# An antibody Fv against a bacterial DUF4242 protein

Our target is a bacterial protein containing a DUF4242 domain, and the sequence we work with may be just one domain of it.

Target sequence: MPRYIVERDFPGKLHLPTNDEGDRLCRKIVNTNAEEGVTWVHSYVSLDRTRTFCVYDAPSPEAIREVGQRNQLPVGSITEVSVLDPYFYLGTGHAGVETAAHSRLRTPWLPFSYVLA

The site centers on two loops, F10 to P17 and Q72 to V75, which offer hydrophobic side chains and exposed backbone. Strand residues D9, G76 and S77 adjoin them, while helices contribute mostly polar and charged residues, including E21, E62, R65, E66 and Q69.

Our binder is an antibody Fv. H: marks its heavy chain, L: its light chain, and residues without a prefix belong to the target. Numbering is sequential along each chain and follows no antibody scheme.

Starting design: VH: DVQLQESGPSLVKPSQTLSLTCSVTGDSQTFIAWSWIRKFPGNRLEYMGYVYKFAGPYYNPSLKSRISITRDTSKNQYYLDLNSVTTEDTATYYCANLQKGYWGQGTLVTVSA VL: DIVLTQSPATLSVTPGNSVSLSCRASQSVDDYVHWYQQKSHESPRLLIKYASRLESGIPSRFRGRGRGTRFRLSINSVETEDFGMYFCQQILRYPYTFGGGTKLEIK

This is the structural model for those sequences.
Amino acid sequence: MPRYIVERDFPGKLHLPTNDEGDRLCRKIVNTNAEEGVTWVHSYVSLDRTRTFCVYDAPSPEAIREVGQRNQLPVGSITEVSVLDPYFYLGTGHAGVETAAHSRLRTPWLPFSYVLA
Amino acid sequence: DVQLQESGPSLVKPSQTLSLTCSVTGDSQTFIAWSWIRKFPGNRLEYMGYVYKFAGPYYNPSLKSRISITRDTSKNQYYLDLNSVTTEDTATYYCANLQKGYWGQGTLVTVSA
Amino acid sequence: DIVLTQSPATLSVTPGNSVSLSCRASQSVDDYVHWYQQKSHESPRLLIKYASRLESGIPSRFRGRGRGTRFRLSINSVETEDFGMYFCQQILRYPYTFGGGTKLEIK
């Protein structure tokens, strides 16, 4: 499934309440998205709340535009992306022997544990 | 079916406030975004601004602090106030949900002494 | 603001002939252009979304194309109900701006 970042502008500043109304809105958005094969992975909101960067798995940009219309959300730029994850690289220094076992023996949390507060 | 209807005075004197209401009727479909657009004599369209249910309003800088767009979701009504009008504000005013492509019928407001 | 310039201002055509209307943006808007038709005493009617996607219920004689700064709306075999005003709108960046319109009239 292709992954996209969708940018949205809210010059008036996004204010989504954390109450029953907000919950119902989010559920409607998720259900509408699913009808077009769109999965909302998560979103980033700028600190001033004027921009969102939404991560979707979707079959096409057209599906994202369709759910944007149905959800009444602005759709700015849509950028197809792939994931670059540091854990993809933790096993590449080995000669390939027992790669699966080495991957299981790697402690991906070890760097985080070392810097853990 | 969903219907949007603008209402308000058809004549406003210069320096007064133009006040319009947008009412949403018909099939119950909860809009979350409402825009105001006006069409001047000579067919020029201007996007005035919007209000979202979950975000503050946006106003076209060309209207600066003269414009206010507000809502009353309990009445399913949305409001436009335009302060300090002049004859150049004479236009047909539309409320719209641009994302879904719904427009009201429009209401002509004439500003004259 | 992104300025949209439509041309021609008026286009006279005999029904049955085909026409093409132009919309030019002052800066790139990718394919973020909608097209509207507005007949006398009616509200605007959405025809084309995102430069080329036909809105549901709109006849297939309407076709949009373009990307970046140049956009066209084509009407194959114009019918008498097609006469009226046509507007392009950019929807990439606030404020969403409109072109000045093209009047399609009977020759």

All the structures and binding effects we discuss are computer predictions, not laboratory measurements. Each candidate makes one or two swaps in the baseline, the best design so far, and is compared with it.

## CDR-H2 and the loop around L14

We begin with H:F54W and L:Y94F, and this candidate scores far below the baseline. In the starting design, H:F54 rests against F10, L14, L16 and L73, with its backbone hydrogen-bonded to that of H15. L:Y94, in CDR-L3, lies against D9 and P11. After the swaps, the model cannot place the antibody reliably. Tryptophan may be too bulky for its hydrophobic patch, or the tyrosine hydroxyl may matter, but we cannot separate the two.

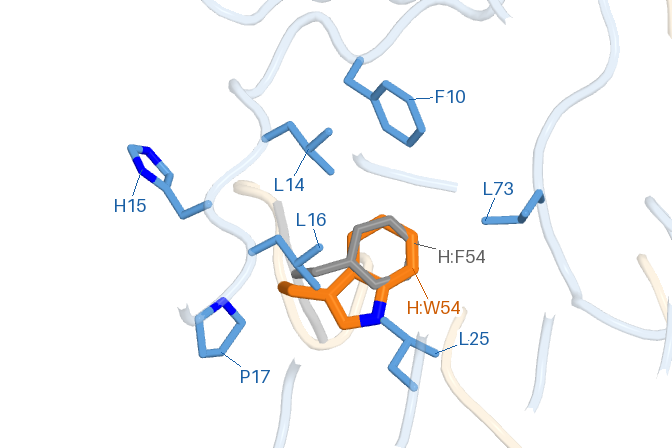
H:F54W beside F10, L14, L16 and L73, with the old side chain in gray, the new one in orange and target residues in blue. Throughout, dashed lines are the polar contacts of just the one model drawn; the description keeps to bonds found in a majority of the models.

Now take H:F54I alone, which scores level with the baseline. Isoleucine keeps F10, L14, L16 and the backbone bond to H15, but no longer reaches L73. Elsewhere, L:R53 stops resting on E62. Apparently this patch accepts a branched aliphatic side chain as readily as a phenyl ring. The baseline stays.

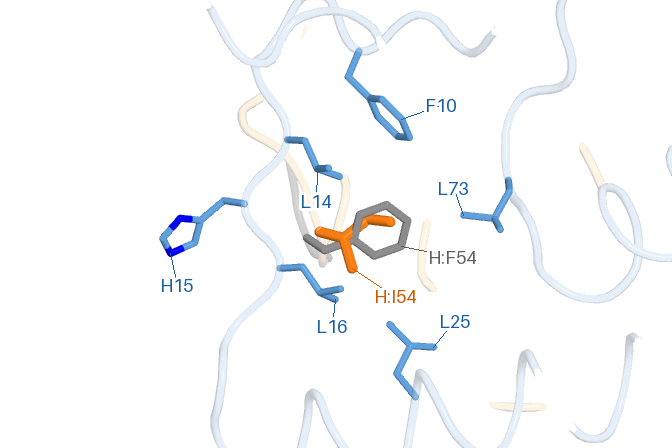
H:F54I among target residues F10, L14, L16 and L73.

One position along, H:A55T also ties with the baseline. Alanine only grazes the stretch from F10 to H15, whereas the larger threonine settles against F10, K13 and L14. H:Y50 also gains contact with P11 and a hydrogen bond to the G12 backbone. So added contacts need not improve predicted binding, and we keep alanine.

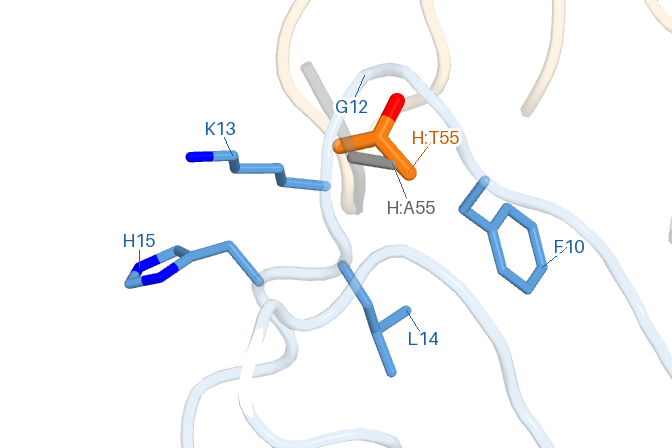
H:A55T next to F10, K13 and L14.

The next candidate pairs H:F31L with H:A55P and lands far below the baseline. Neither original residue makes much contact: H:F31, in CDR-H1, just brushes Q72. Yet the variant has no dependable bound structure. Proline restricts the backbone, and here it sits between H:F54 and H:G56, which both form backbone bonds to the target. It might distort that arrangement, though losing the H:F31 ring could also be responsible.

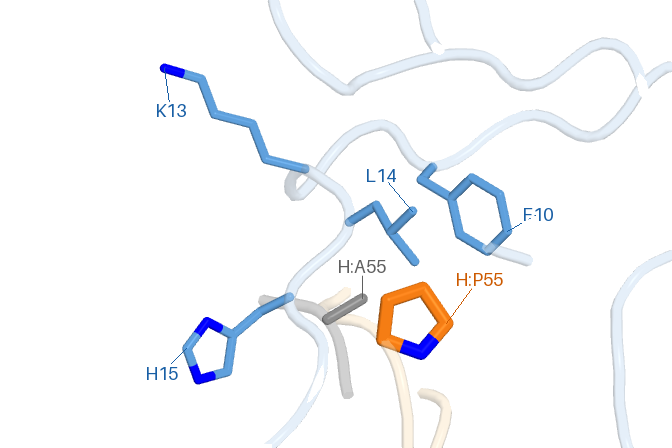
H:A55P with F10, K13, L14 and H15.

Combining H:F54I with H:G101Q gives a score above the baseline. Isoleucine again holds F10, L14, L16 and the H15 backbone while giving up L73. Position H:101, in CDR-H3, has no consistent target contact as either glycine or glutamine. Since H:F54I alone changed little, the gain points to H:G101Q or to the combination. The contacts do not explain it, though replacing a flexible glycine might steady the loop. Both swaps enter the baseline.

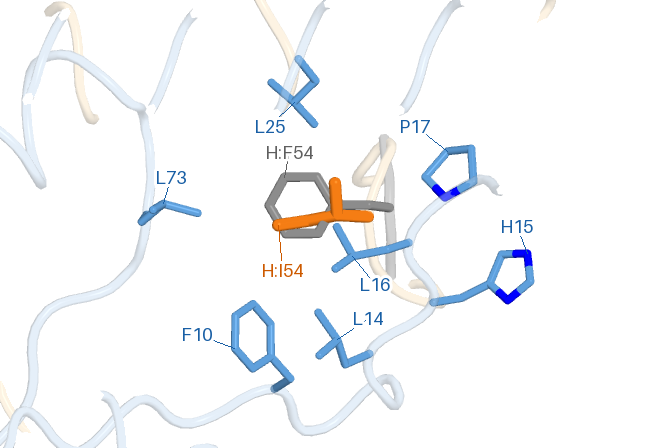
H:F54I against the region formed by F10, L14, L16 and L73.

## Around Q72, R65 and G76

With H:Q99L and L:K49Y, the candidate scores about the same as the baseline. In CDR-H3, H:Q99 lies against Q72 and bonds through its backbone to Q69. Leucine loses that bond but adds L73, a natural hydrophobic partner. Meanwhile, framework residue L:K49 has a salt bridge to E66 and a hydrogen bond to Q69, and tyrosine keeps neither. A gain may be cancelling a loss, or both swaps may be neutral. Neither is retained.

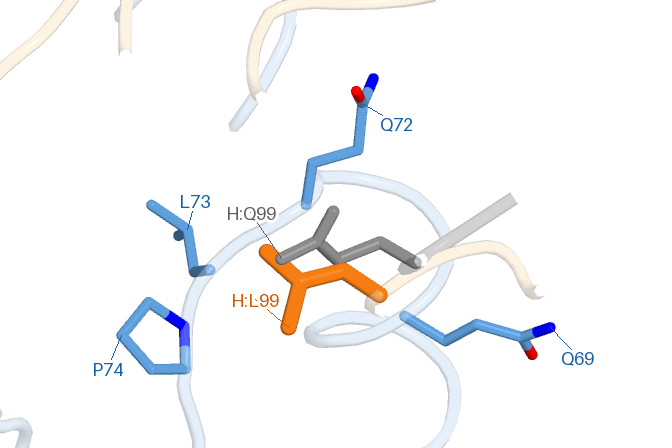
H:Q99L near Q69, Q72, L73 and P74.

For L:Y32D together with L:Y94F, the score falls far below the baseline. L:Y32, in CDR-L1, lies against R65 and G76, hydrogen-bonding to R65 and to the G76 backbone, while L:Y94 covers D9 and P11. The variant yields no trustworthy binding arrangement. Aspartate could suit an arginine neighbor, but it cannot ordinarily donate a hydrogen bond as tyrosine does. Notice too that L:Y94F has now appeared in two such collapses, which makes it a suspect without isolating it.

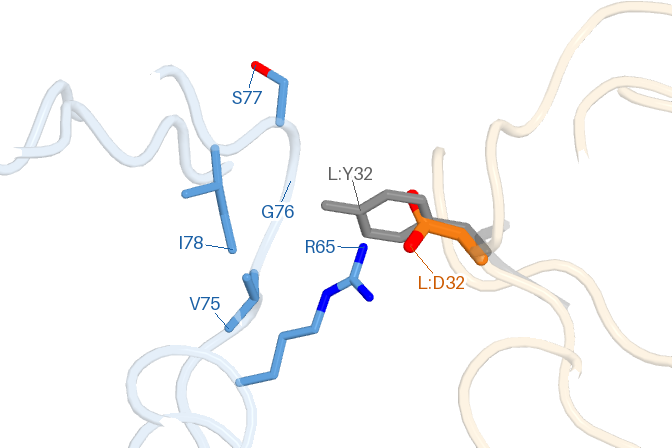
L:Y32D, laid onto the earlier design's pose, beside R65, V75, G76 and S77.

Next come H:Y50K and L:R53Y, which together score below the baseline. H:Y50 only skims F10, P11 and G12 here, and lysine makes no lasting contact. In CDR-L2, tyrosine still lies against E62 but replaces the salt bridge of L:R53 with a hydrogen bond. H:Y52 also loses its bond to the Q72 backbone, and H:I54 loses F10. The cost could come from the missing charge pair, a disturbed CDR-H2, or both.

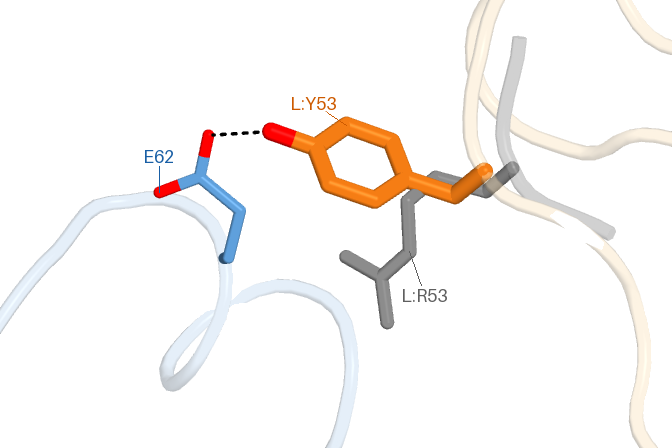
L:R53Y beside target residue E62.

The single swap L:Y32N scores above the baseline. Asparagine gives up tyrosine's contacts with R65 but still lies against G76 and bonds to its backbone. Around it, L:D30 gains a hydrogen bond to S77, and H:Y50 gains contact with P11 and a bond to the G12 backbone. A plausible reading is that a compact, neutral amide satisfies the target backbone while letting the antibody seat better. This candidate becomes the baseline.

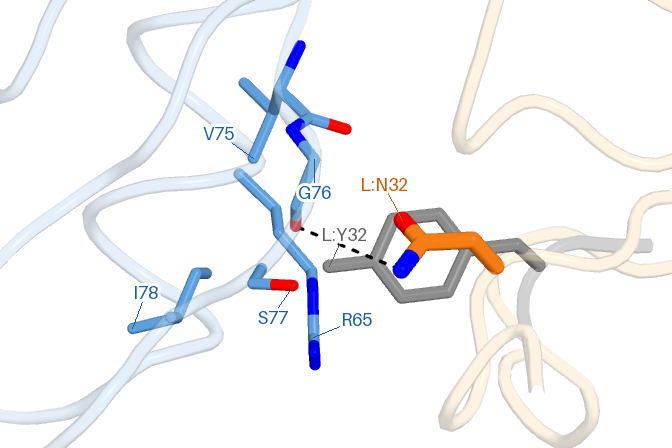
L:Y32N with R65, V75, G76 and S77.

## The edges of the site and CDR-H3

Pairing H:K53H with L:L92S puts the score below the baseline. H:K53, which began with a salt bridge to E21, by now only grazes E21 and H15, and histidine grazes H15 alone. In CDR-L3, L:L92 rests on G76, whereas serine merely brushes D9. L:N32 also stops resting on G76, and the bonds from L:D30 to S77 and from H:Y50 to G12 disappear. Leucine may help support the fit around G76, although the histidine could share the blame.

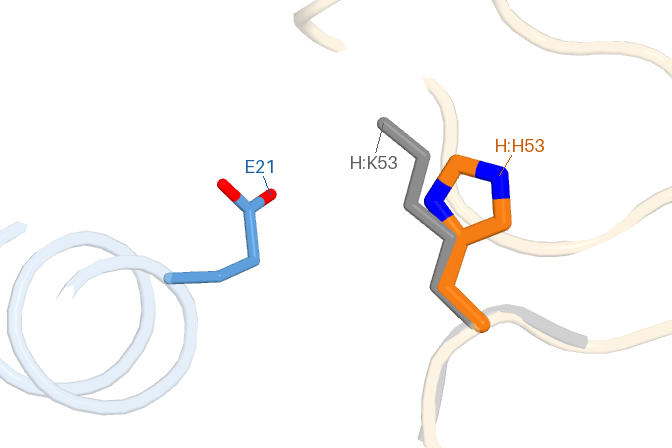
H:K53H near target residue E21.

When we make H:Q99F and L:D30N, the score rises above the baseline. At this stage H:Q99 touches just Q72. Phenylalanine spreads across Q72, L73 and P74, and its backbone bonds to Q69. L:N30 keeps the bond to S77 that aspartate made, without the negative charge. A broad ring covering leucine and proline is an attractive explanation, but neither swap is tested alone. We carry both forward.

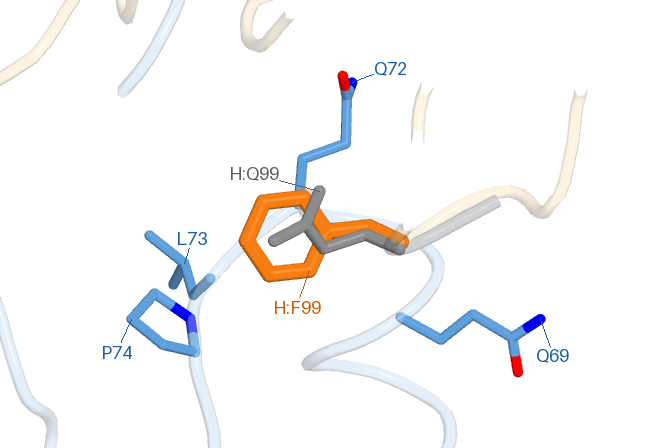
H:Q99F alongside Q69, Q72, L73 and P74.

## The two target loops and their backbone

Consider H:Y50W with L:N32G, a candidate that scores below the baseline. H:Y50 lies on P11 and bonds to the G12 backbone, while L:N32 now bonds to the backbones of both V75 and G76. Neither replacement holds a stable contact. H:A55 picks up F10, but L:Y94 loses a backbone bond to D9. Tryptophan lacks the hydroxyl and glycine has no side chain, so lost hydrogen bonding at either position could account for the drop.

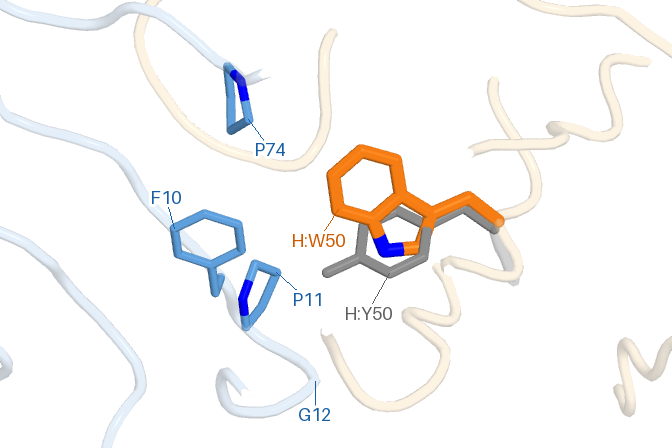
H:Y50W near F10, P11, G12 and P74.

The swaps H:Y52K and H:I54L score far below the baseline. H:Y52 bridges the two target loops, touching F10 and P74 and bonding to the Q72 backbone. Lysine retains only a glancing contact with P74. Leucine at H:54 keeps the H15 backbone bond but touches L25 instead of F10, L14 and L16. Both positions thus leave F10, which suggests that the hydrophobic center of the interface has loosened, though we cannot apportion the damage.

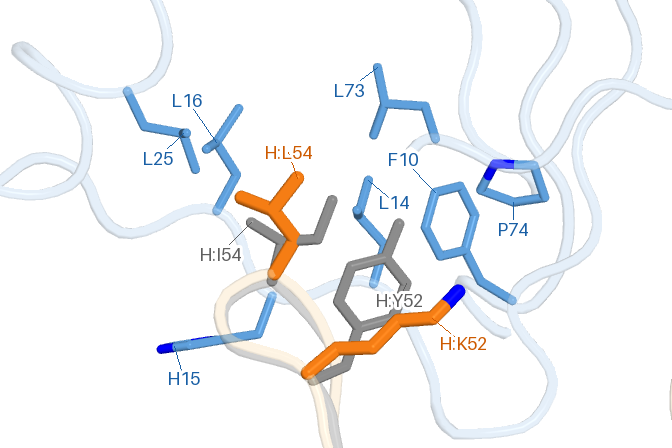
H:I54L and H:Y52K among F10, L14, L16, L25, L73 and P74.

With H:I32V and H:K100L, we get a score far below the baseline. H:I32, in CDR-H1, lies against Q72 and bonds to it through its backbone, while H:K100, in CDR-H3, also rests on Q72. The shorter valine only skims N71 and Q72, and leucine loses steady contact. H:F31 and H:L98 pick up Q72, and H:F99 reaches G68, but H:Y50 lets go of P11 and G12, and H:I54 of F10. The fit around Q72 seems to shift at the other loop's expense.

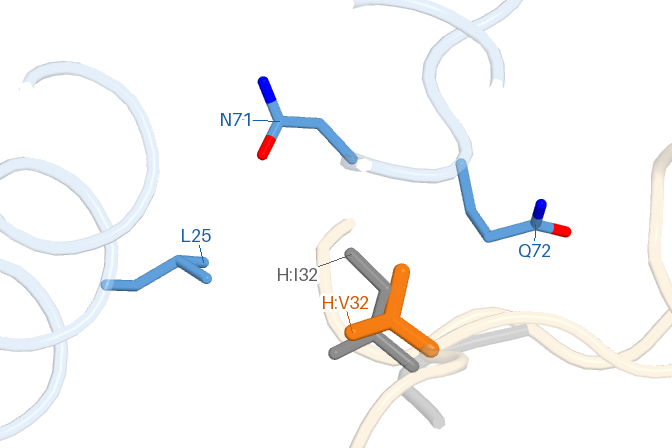
H:I32V with L25, N71 and Q72.

A candidate carrying H:Y52T and L:N32Y comes in below the baseline. Threonine makes none of H:Y52's contacts with F10, P74 or Q72. The restored light-chain tyrosine regains R65 and holds G76 but lacks asparagine's bond to V75. H:A55 and H:F99 gain contact with F10 and Q69 respectively, while H:Y50 loses P11 and G12, and L:N30 loses S77. Those losses reverse the gains seen with L:Y32N, so both swaps plausibly contribute.

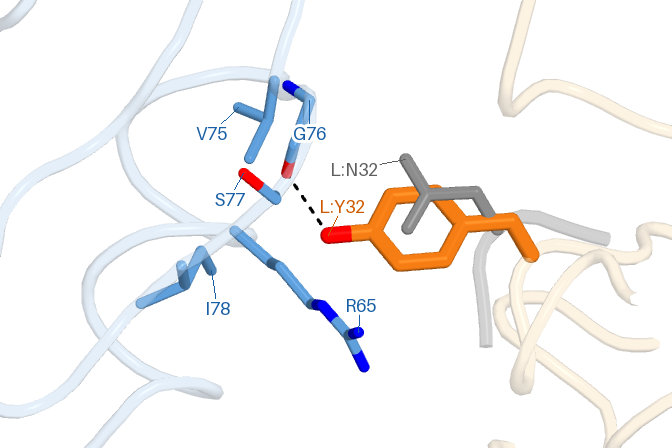
L:N32Y beside R65, V75, G76 and S77.

## The whole interface

The best design overall carries H:F54I, H:Q99F, H:G101Q, L:D30N and L:Y32N. It scores far above the starting design, and its interface is predicted with confidence.

Final design: VH: DVQLQESGPSLVKPSQTLSLTCSVTGDSQTFIAWSWIRKFPGNRLEYMGYVYKIAGPYYNPSLKSRISITRDTSKNQYYLDLNSVTTEDTATYYCANLFKQYWGQGTLVTVSA VL: DIVLTQSPATLSVTPGNSVSLSCRASQSVNDNVHWYQQKSHESPRLLIKYASRLESGIPSRFRGRGRGTRFRLSINSVETEDFGMYFCQQILRYPYTFGGGTKLEIK

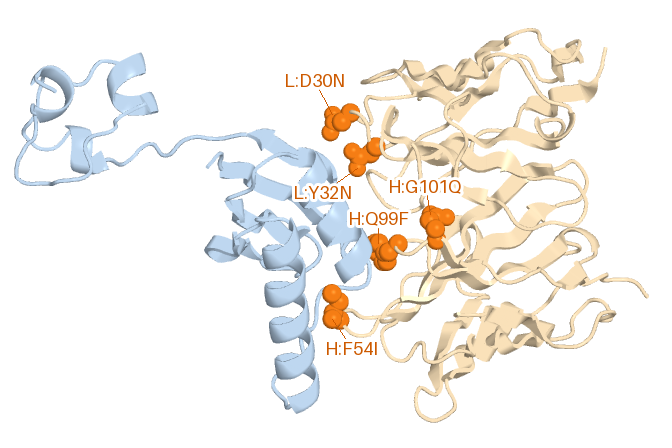
The whole final complex, with the target in pale blue, the binder in pale orange and side chains that differ from the start as orange spheres.

So what does this target want? Around F10, L14 and L16, the predictions favor isoleucine or phenylalanine at H:54, with backbone bonds from H:54 to H15 and from H:G56 to G12 and K13. They favor tyrosines at H:50, H:52, H:58 and L:94 to cover D9, F10, P11 and P74, with H:Y50 and H:Y52 also bonding to target backbone.

Q72 is the other hub, held by H:T30, H:I32, H:N97 and H:K100, with an aromatic H:F99 extending over L73 and P74. Along V75 to S77, the predictions favor small, neutral hydrogen-bonding side chains at L:32 and, less certainly, L:30, with hydrophobic L:L92 nearby. At the helix, the best design keeps L:D31 paired with R65, L:Y50 against R65, L:K49 bonded to Q69 and L:R53 beside E62. Glutamine at H:101 is favored despite having no steady contact.

The predictions argue against replacing the tyrosines at H:50, H:52 or L:94, putting tryptophan or leucine at H:54, introducing proline at H:55, using aspartate or glycine at L:32, or disturbing H:I32 and H:K100. All these warnings come from paired swaps, so each remains tentative. The clearest single lesson is L:Y32N, where a smaller side chain that still bonds to the target's backbone improves predicted binding.